Engineer: The target is an X8 domain-containing protein from the IRL clade: MTKYSISSIFILISMLNAGGENFNFANGMITMENPDSWCIAKPSASLEELNYNLIHACITHSCSMIEKDGDCYEPDTLYSHASRAMNRFYADHGKDEFFCNTFFRNSGLIVLSDPSYGSCKYD

The starting design is an antibody Fv, numbered sequentially along each chain: VH: DVQLQESGPSLVKPSQTLSLTCSVTGDSISSGMWSWIRKFPGNRLEYMGYVNFTGLTNYNPSLKSRISITRDTSKNQYYLDLNSVTTEDTATYYCANYETHYWGQGTLVTVSA VL: DIVLTQSPATLSVTPGNSVSLSCRASQSVDRFIHWYQQKSHESPRLLIKYVSERTSGIPSRFRGRGRGTRFRLSINSVETEDFGMYFCQQIDPFSQTFGGGTKLEIK

Structure prediction before any mutation:
Amino acid sequence: MTKYSISSIFILISMLNAGGENFNFANGMITMENPDSWCIAKPSASLEELNYNLIHACITHSCSMIEKDGDCYEPDTLYSHASRAMNRFYADHGKDEFFCNTFFRNSGLIVLSDPSYGSCKYD
Amino acid sequence: DVQLQESGPSLVKPSQTLSLTCSVTGDSISSGMWSWIRKFPGNRLEYMGYVNFTGLTNYNPSLKSRISITRDTSKNQYYLDLNSVTTEDTATYYCANYETHYWGQGTLVTVSA
Amino acid sequence: DIVLTQSPATLSVTPGNSVSLSCRASQSVDRFIHWYQQKSHESPRLLIKYVSERTSGIPSRFRGRGRGTRFRLSINSVETEDFGMYFCQQIDPFSQTFGGGTKLEIK
Repeated sequence: MTKYSISSIFILISMLNAGGENFNFANGMITMENPDSWCIAKPSASLEELNYNLIHACITHSCSMIEKDGDCYEPDTLYSHASRAMNRFYADHGKDEFFCNTFFRNSGLIVLSDPSYGSCKYD
Repeated sequence: DVQLQESGPSLVKPSQTLSLTCSVTGDSISSGMWSWIRKFPGNRLEYMGYVNFTGLTNYNPSLKSRISITRDTSKNQYYLDLNSVTTEDTATYYCANYETHYWGQGTLVTVSA
Repeated sequence: DIVLTQSPATLSVTPGNSVSLSCRASQSVDRFIHWYQQKSHESPRLLIKYVSERTSGIPSRFRGRGRGTRFRLSINSVETEDFGMYFCQQIDPFSQTFGGGTKLEIK
């Protein structure tokens, strides 16, 4: 188990953290990213928020996985499609929480359990 | 390769409607979001608006009363209409995808009598 | 309306030297800033997304930083192909606006 925060994160350095760490040292800089995390829509996200999220997550035109015949088409729901698209966007941007939270107007939720199912693999 | 190409008149008279077409190849406008941006003399850029894959639009508030962006997915084209133009609308008009990875070459439209 | 103020308006530099271009927002835009380069007779080219993400093919000498209301684009060891106009843009979620630009020219 890792423990951290503020300046006392440096105390945890001497204890050495496990893989689920909230920060990393890189070239003398502290970098905090969530490599074993996924972005999905909040269960409370409205229809308007889900549509907004789907549109903006697919800005690269690479959302074929949620189209008919895509590995993540089923279930055919806006929630599932928006969540999968949001996760790809999040992963494409280095799993920085900004790209799950602020970018999606706080309608995104970072989860620590792999939400993949069947043929639908989350990144 | 995605390519965007603007077409339309290079000269428009004041009070008329400026109408431009963006032809897209290498990608479908049925997905994503598609924008118009203009560059005034003096190098000032102005974002004009976009149309998304559902056909819904979002416009710069300063243009909201005069602008219309529409699309024809069967032709893979989208359009700009700017009503009631004045000489202040003289600019180079660009089409671009939303994230602005792909831009057209731009077309200069001059508004003069 | 959010106003982006770029400074300086013109920056003269000898190739090989480094420069830093400023963009200030009239209110917080968090990390919703893009940077563009436009050379004479060319369309704008997206350099950097969301403050610091270089677009594919952009050399590492281009680096962005900032958050909130203050942003900078650094060009380390300017090359002759780098001369031209540079614009910052505030992008979604509100309105989308461009800064007035900085002209980078040879000294």

How does it sit?

Analyst: VH M33 and F53 rest on the target's helical I55, and VH Y98 and E99 on its I59. VL D30, R31, F32, Y50 and E53 cover a helical aromatic patch of target H93, F98, F99 and F103, with VL R31 also forming a salt bridge to target D96. All structures and binding outcomes here are computational estimates, and none has been measured.

Engineer: What do VH W34F in CDR-H1 and VH Y98S in CDR-H3 do together?

Analyst: They are predicted to diminish binding sharply, leaving no reliable pose. Serine cannot replace the ring lying against target I59. VH W34 has no steady target contact but may support the fold, so either substitution could be responsible.

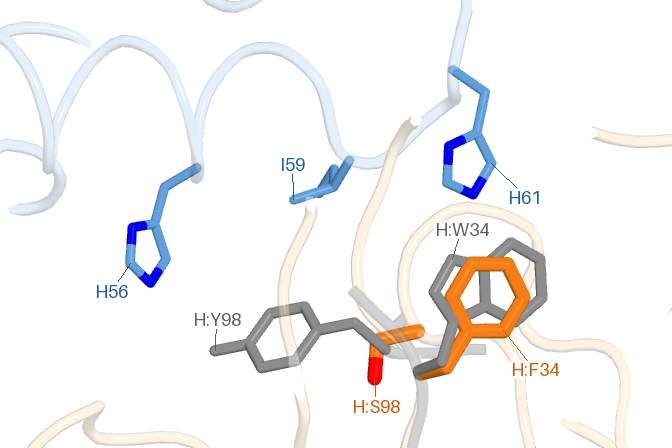
VH W34F and Y98S are overlaid on the earlier pose near target H56, I59 and H61, with old side chains gray, new ones orange and target residues blue. Each close-up shows one of several predicted models, with close polar atoms joined by dashes; some don't hold up in repeat predictions, and the text doesn't count them.

Engineer: And VH F53W, in CDR-H2?

Analyst: That is computed to be highly unfavorable. The phenylalanine leans on target I55, whereas the tryptophan mutant has no dependable placement. The larger indole may not fit against the helix.

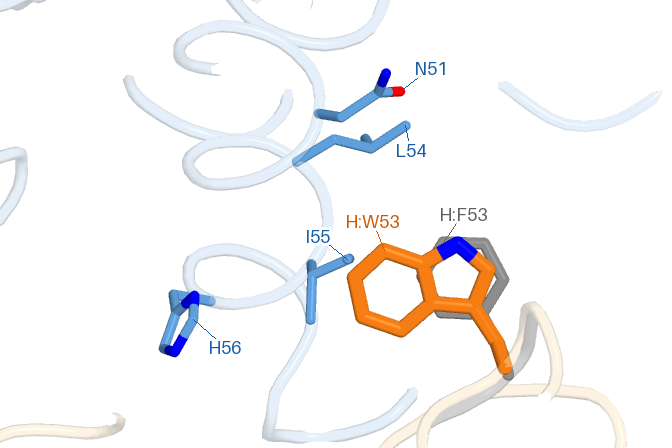
VH F53W is overlaid on the earlier pose beside target L54, I55 and H56.

Engineer: How about VH G32Y, in CDR-H1?

Analyst: It is predicted to be very damaging. The glycine just grazes target C58, and with tyrosine the docking becomes uncertain. A ring may crowd this approach, or the loop may need glycine's flexibility.

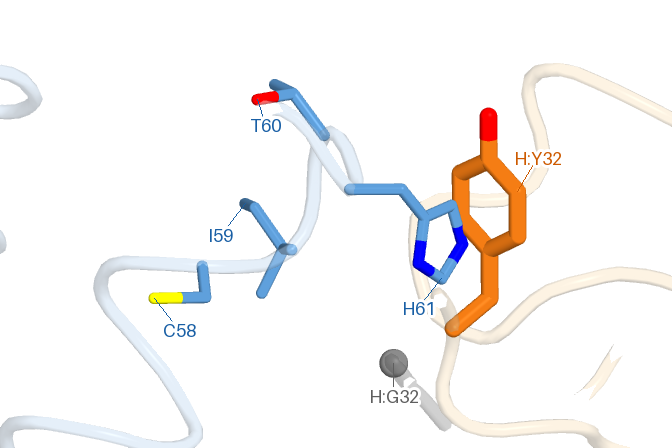
VH G32Y is overlaid on the earlier pose near target C58, I59 and T60.

Engineer: What happens with VL Y50R, in CDR-L2?

Analyst: Predicted binding falls steeply. The tyrosine nestles among target H93, F99 and F103, and arginine yields no trustworthy pose. A flexible, charged side chain is probably a poor partner for that cluster.

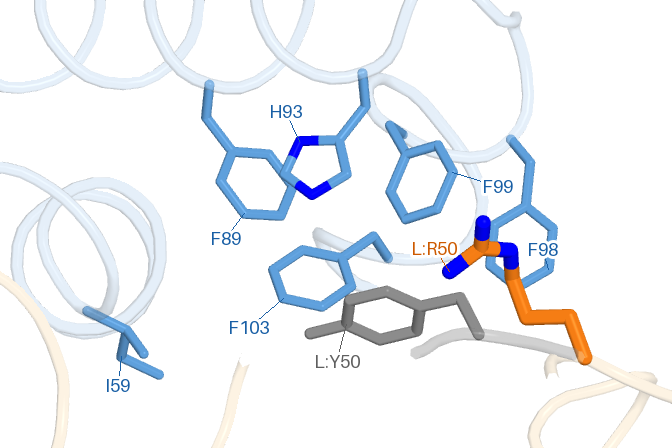
VL Y50R is shown with target residues including H93, F99 and F103.

Engineer: And VL S95Q, in CDR-L3?

Analyst: It is predicted to be tolerated, with essentially no change. Neither polar side chain steadily reaches the target, and the starting design remains the running best.

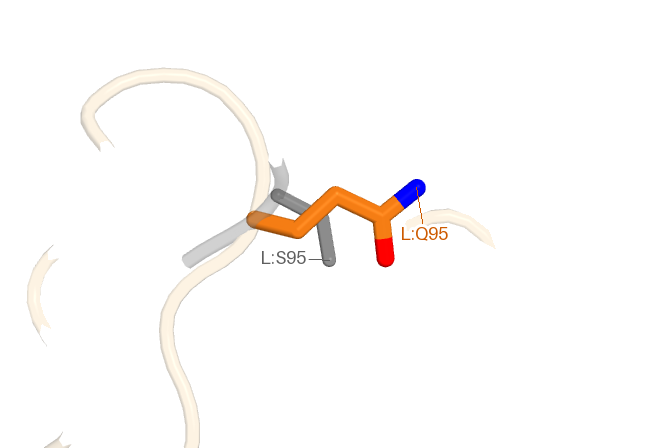
VL S95Q is shown, with no target residue close enough to draw.

Engineer: What about VL D30T with VL R31Y, in CDR-L1?

Analyst: The pair is computed to be strongly unfavorable, and the pose becomes unreliable. Both original residues touch target F98, and tyrosine cannot supply arginine's salt bridge to target D96. This mutant cannot separate the two effects.

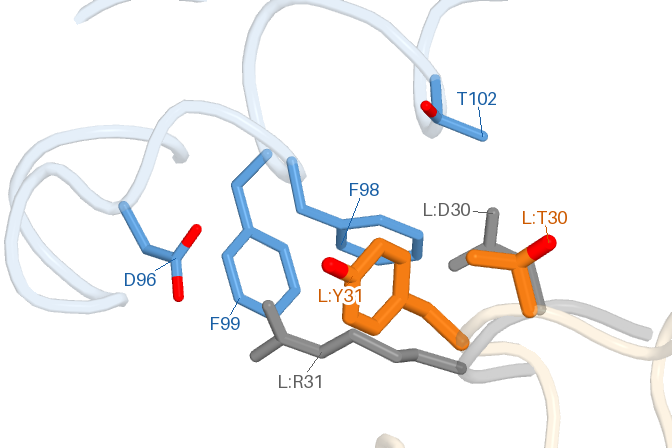
VL D30T and R31Y are overlaid on the earlier pose near target D96 and F98.

Engineer: Then VL R31V by itself?

Analyst: It is predicted to diminish binding greatly, again without a settled pose. Valine lacks both the charge to pair with target D96 and the long stem that lies along target F98. Changing this arginine is enough for a large predicted loss.

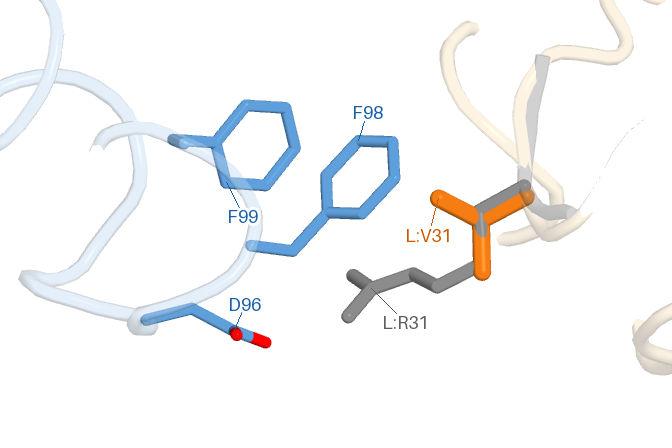
VL R31V is overlaid on the earlier pose near target D96, F98 and F99.

Engineer: How does VH D27T in CDR-H1 fare with VH F53Y?

Analyst: This mutant is predicted to be severely damaging and cannot be placed with confidence. VH D27 has no steady target contact, while tyrosine adds a hydroxyl to the ring beside target I55. Like the tryptophan result, this could reflect a snug nonpolar site, though D27T may contribute.

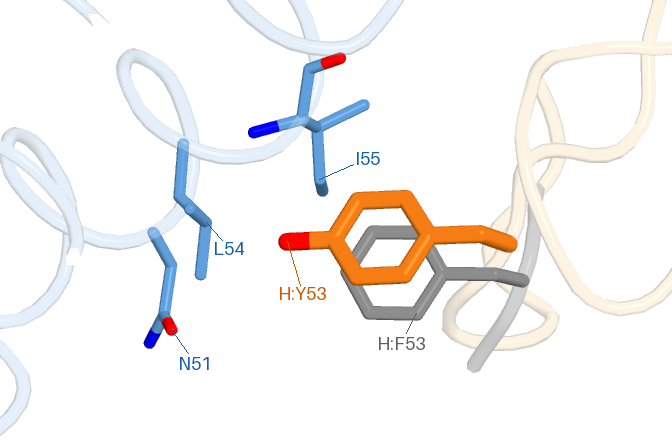
VH F53Y is overlaid on the earlier pose near target N51, L54 and I55.

Engineer: And VH Y98L with VL D30S?

Analyst: The computed effect is very unfavorable, with no clear docking. The substitutions alter contacts with target I59 and F98, respectively. Leucine may not reproduce the tyrosine's flat surface, but neither position is tested alone.

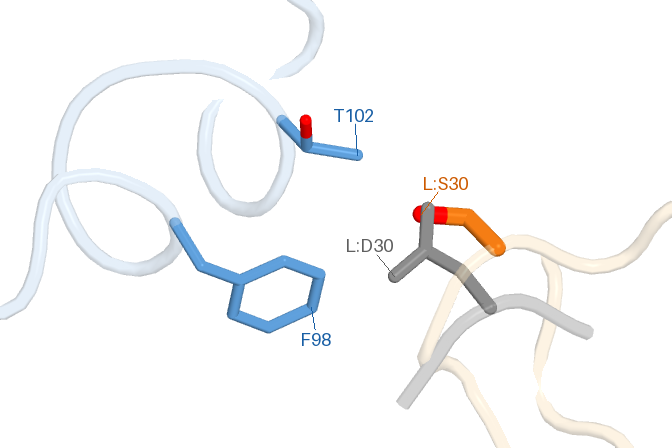
VL D30S is shown near target F98 and T102.

Engineer: What of VH N52W in CDR-H2 with VL P93S in CDR-L3?

Analyst: Together they are predicted to diminish binding heavily. The asparagine only brushes target I55, and the proline target Y52 and R105, yet the mutant lacks a credible pose. Added bulk or a loosened loop could explain it.

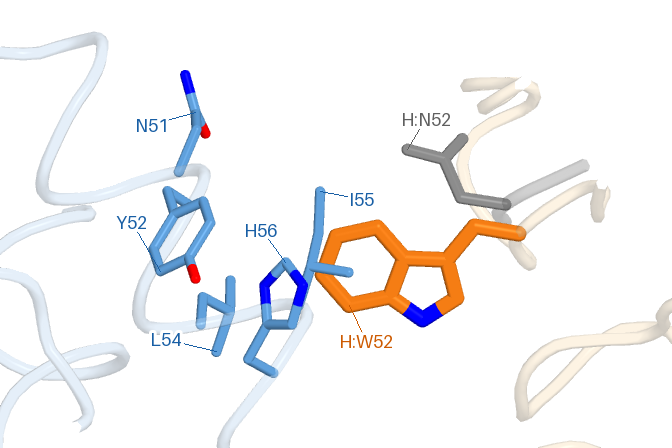
VH N52W is overlaid on the earlier pose near target Y52, I55 and H56.

Engineer: And VL R54L in CDR-L2 with VL D92Y in CDR-L3?

Analyst: That combination is predicted to boost binding, and it becomes the running best. Neither position steadily touches the target before or after, but VL F94 now meets target H56. The effect may be indirect, and neither substitution can take sole credit.

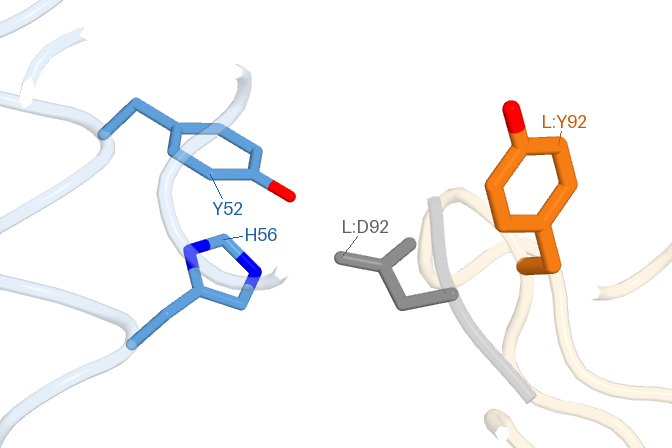
VL D92Y is shown near target Y52 and H56.

Engineer: What does VL Q96F, in CDR-L3, do on that background?

Analyst: It is predicted to be highly damaging, with no reliable pose. The glutamine has no steady target contact to lose, so the contacts don't explain this.

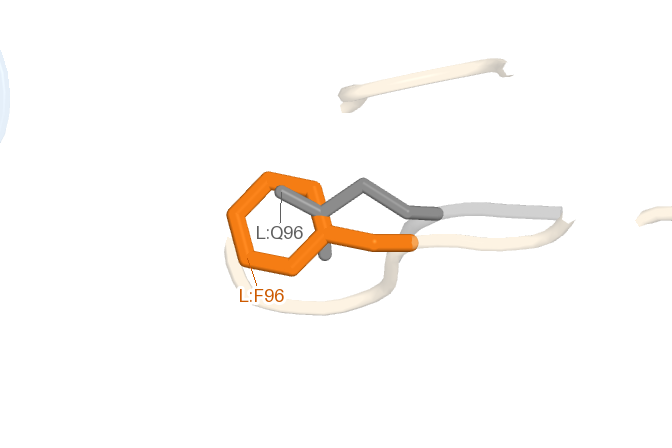
VL Q96F is shown, with no target residue near enough to draw.

Engineer: How about VH M33G, in CDR-H1?

Analyst: It is computed to be favorable and is carried into the running best. Methionine lies against target I55, H56 and I59 at this stage, whereas glycine makes a backbone-to-backbone hydrogen bond with target I59. VH Y50, N52 and F53 also gain contact with that isoleucine, while VH E99 loses it. Removing the side chain probably lets the helix settle closer.

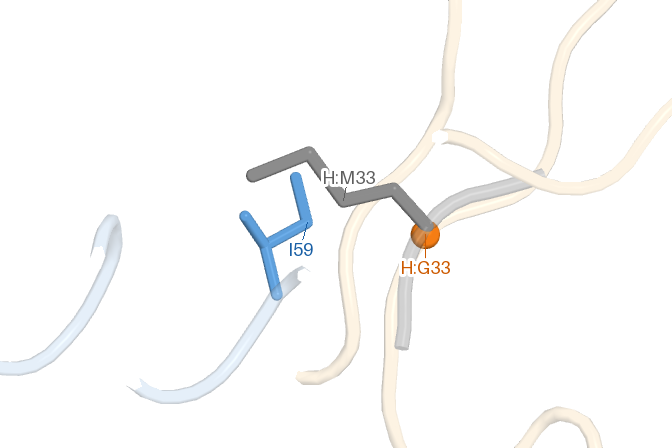
VH M33G is shown beside target I59, with the old binder laid onto the new pose.

Engineer: And VL Y92D, restoring the aspartate?

Analyst: The reversal is predicted to be advantageous, giving a new running best. Tyrosine has no steady target contact, while aspartate lightly touches target H56, which is too little for a firm explanation. With VH G33 present, the tyrosine appears unnecessary. VL R54L stays.

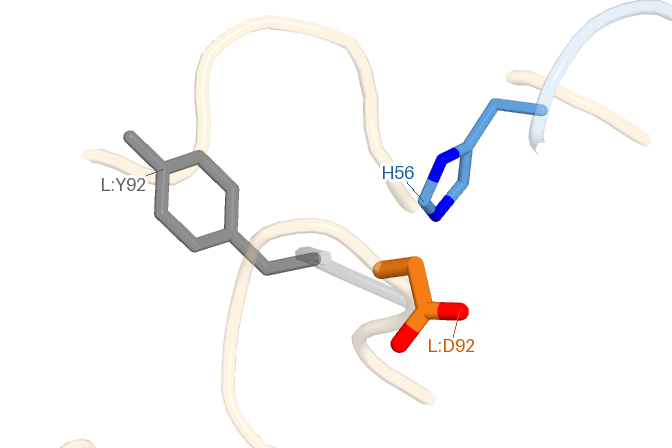
VL Y92D is shown beside target H56.

Engineer: What about VH N52H?

Analyst: That is computed to be unfavorable. Histidine keeps asparagine's contact with target I59, touches target I55 and hydrogen bonds to its backbone. However, VH F53 loses its contact with target I55, so the new bond may come at the cost of better nonpolar packing.

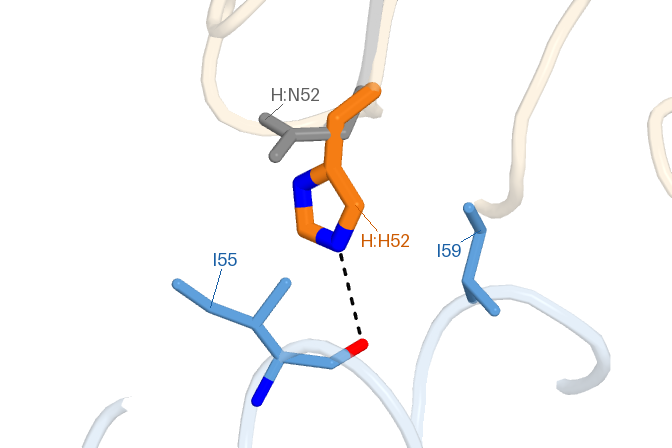
VH N52H is shown with target I55 and I59.

Engineer: And VH T54P, in CDR-H2?

Analyst: It is predicted to diminish binding substantially. Both residues merely skim target I55, but VH F53 loses target I59, and VL E53 loses a hydrogen bond to target H93. Proline's constrained backbone may reshape the loop and shift the whole Fv.

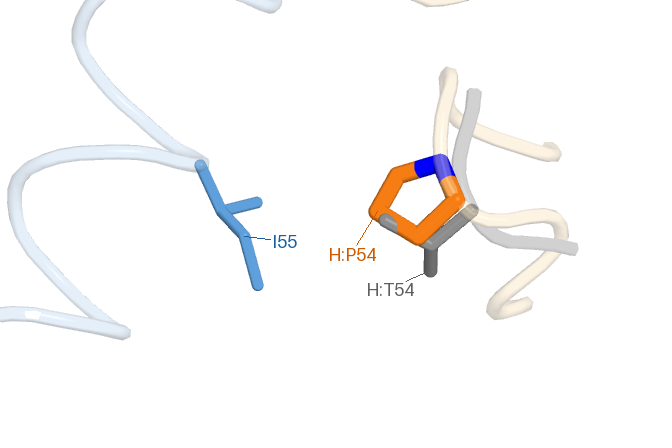
VH T54P is shown beside target I55.

Engineer: How does VH T100P in CDR-H3 do with VL Q96F?

Analyst: The pair is predicted to be tolerated, leaving the running best unchanged. Neither position steadily contacts the target, before or after. VL D30 gains contact with target F98 while VH G33 loses its backbone hydrogen bond, perhaps an even trade. The earlier penalty for VL Q96F is not seen, but both the background and the accompanying substitution differ.

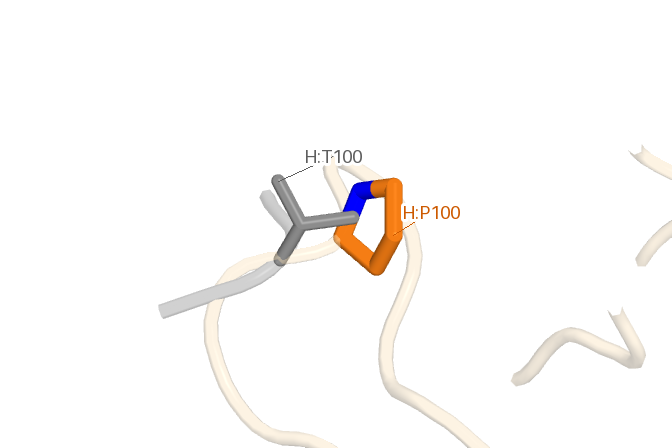
VH T100P is shown, with no target residue close enough to draw.

Engineer: Which design comes out best overall?

Analyst: The one carrying VH M33G and VL R54L, with a confidently modelled interface and far better predicted binding than the start: VH: DVQLQESGPSLVKPSQTLSLTCSVTGDSISSGGWSWIRKFPGNRLEYMGYVNFTGLTNYNPSLKSRISITRDTSKNQYYLDLNSVTTEDTATYYCANYETHYWGQGTLVTVSA VL: DIVLTQSPATLSVTPGNSVSLSCRASQSVDRFIHWYQQKSHESPRLLIKYVSELTSGIPSRFRGRGRGTRFRLSINSVETEDFGMYFCQQIDPFSQTFGGGTKLEIK

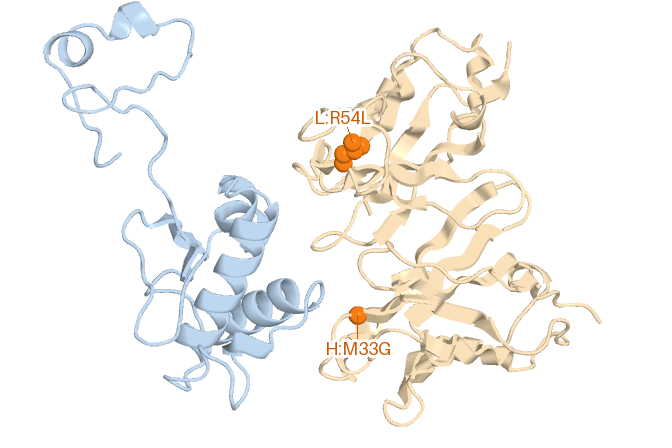
The final complex shows the target in pale blue, the binder in pale orange and side chains differing from the start as orange spheres.

Engineer: So what does this target want from a binder?

Analyst: The predictions favor a close fit around target I59. Glycine at VH 33 hydrogen bonds to it through the backbone, with VH Y50, N52, F53 and Y98 gathered around. Phenylalanine at VH 53 also covers target I55 and C58, while VH Y98 and E99 meet target T60.

On the aromatic patch, they favor rings and well-placed polar groups: VL F32 against target F98, T102 and F103, and VL Y50 against target H93, F99 and F103. The long, positive VL R31 pairs with target D96, and VL E53 hydrogen bonds to target H93. VL L54 is retained, though its own contribution is unresolved.

They disfavor extra bulk at VH 32, 33, 52 and 53, proline at VH 54, and giving up the VL R31 salt bridge or the VL Y50 ring.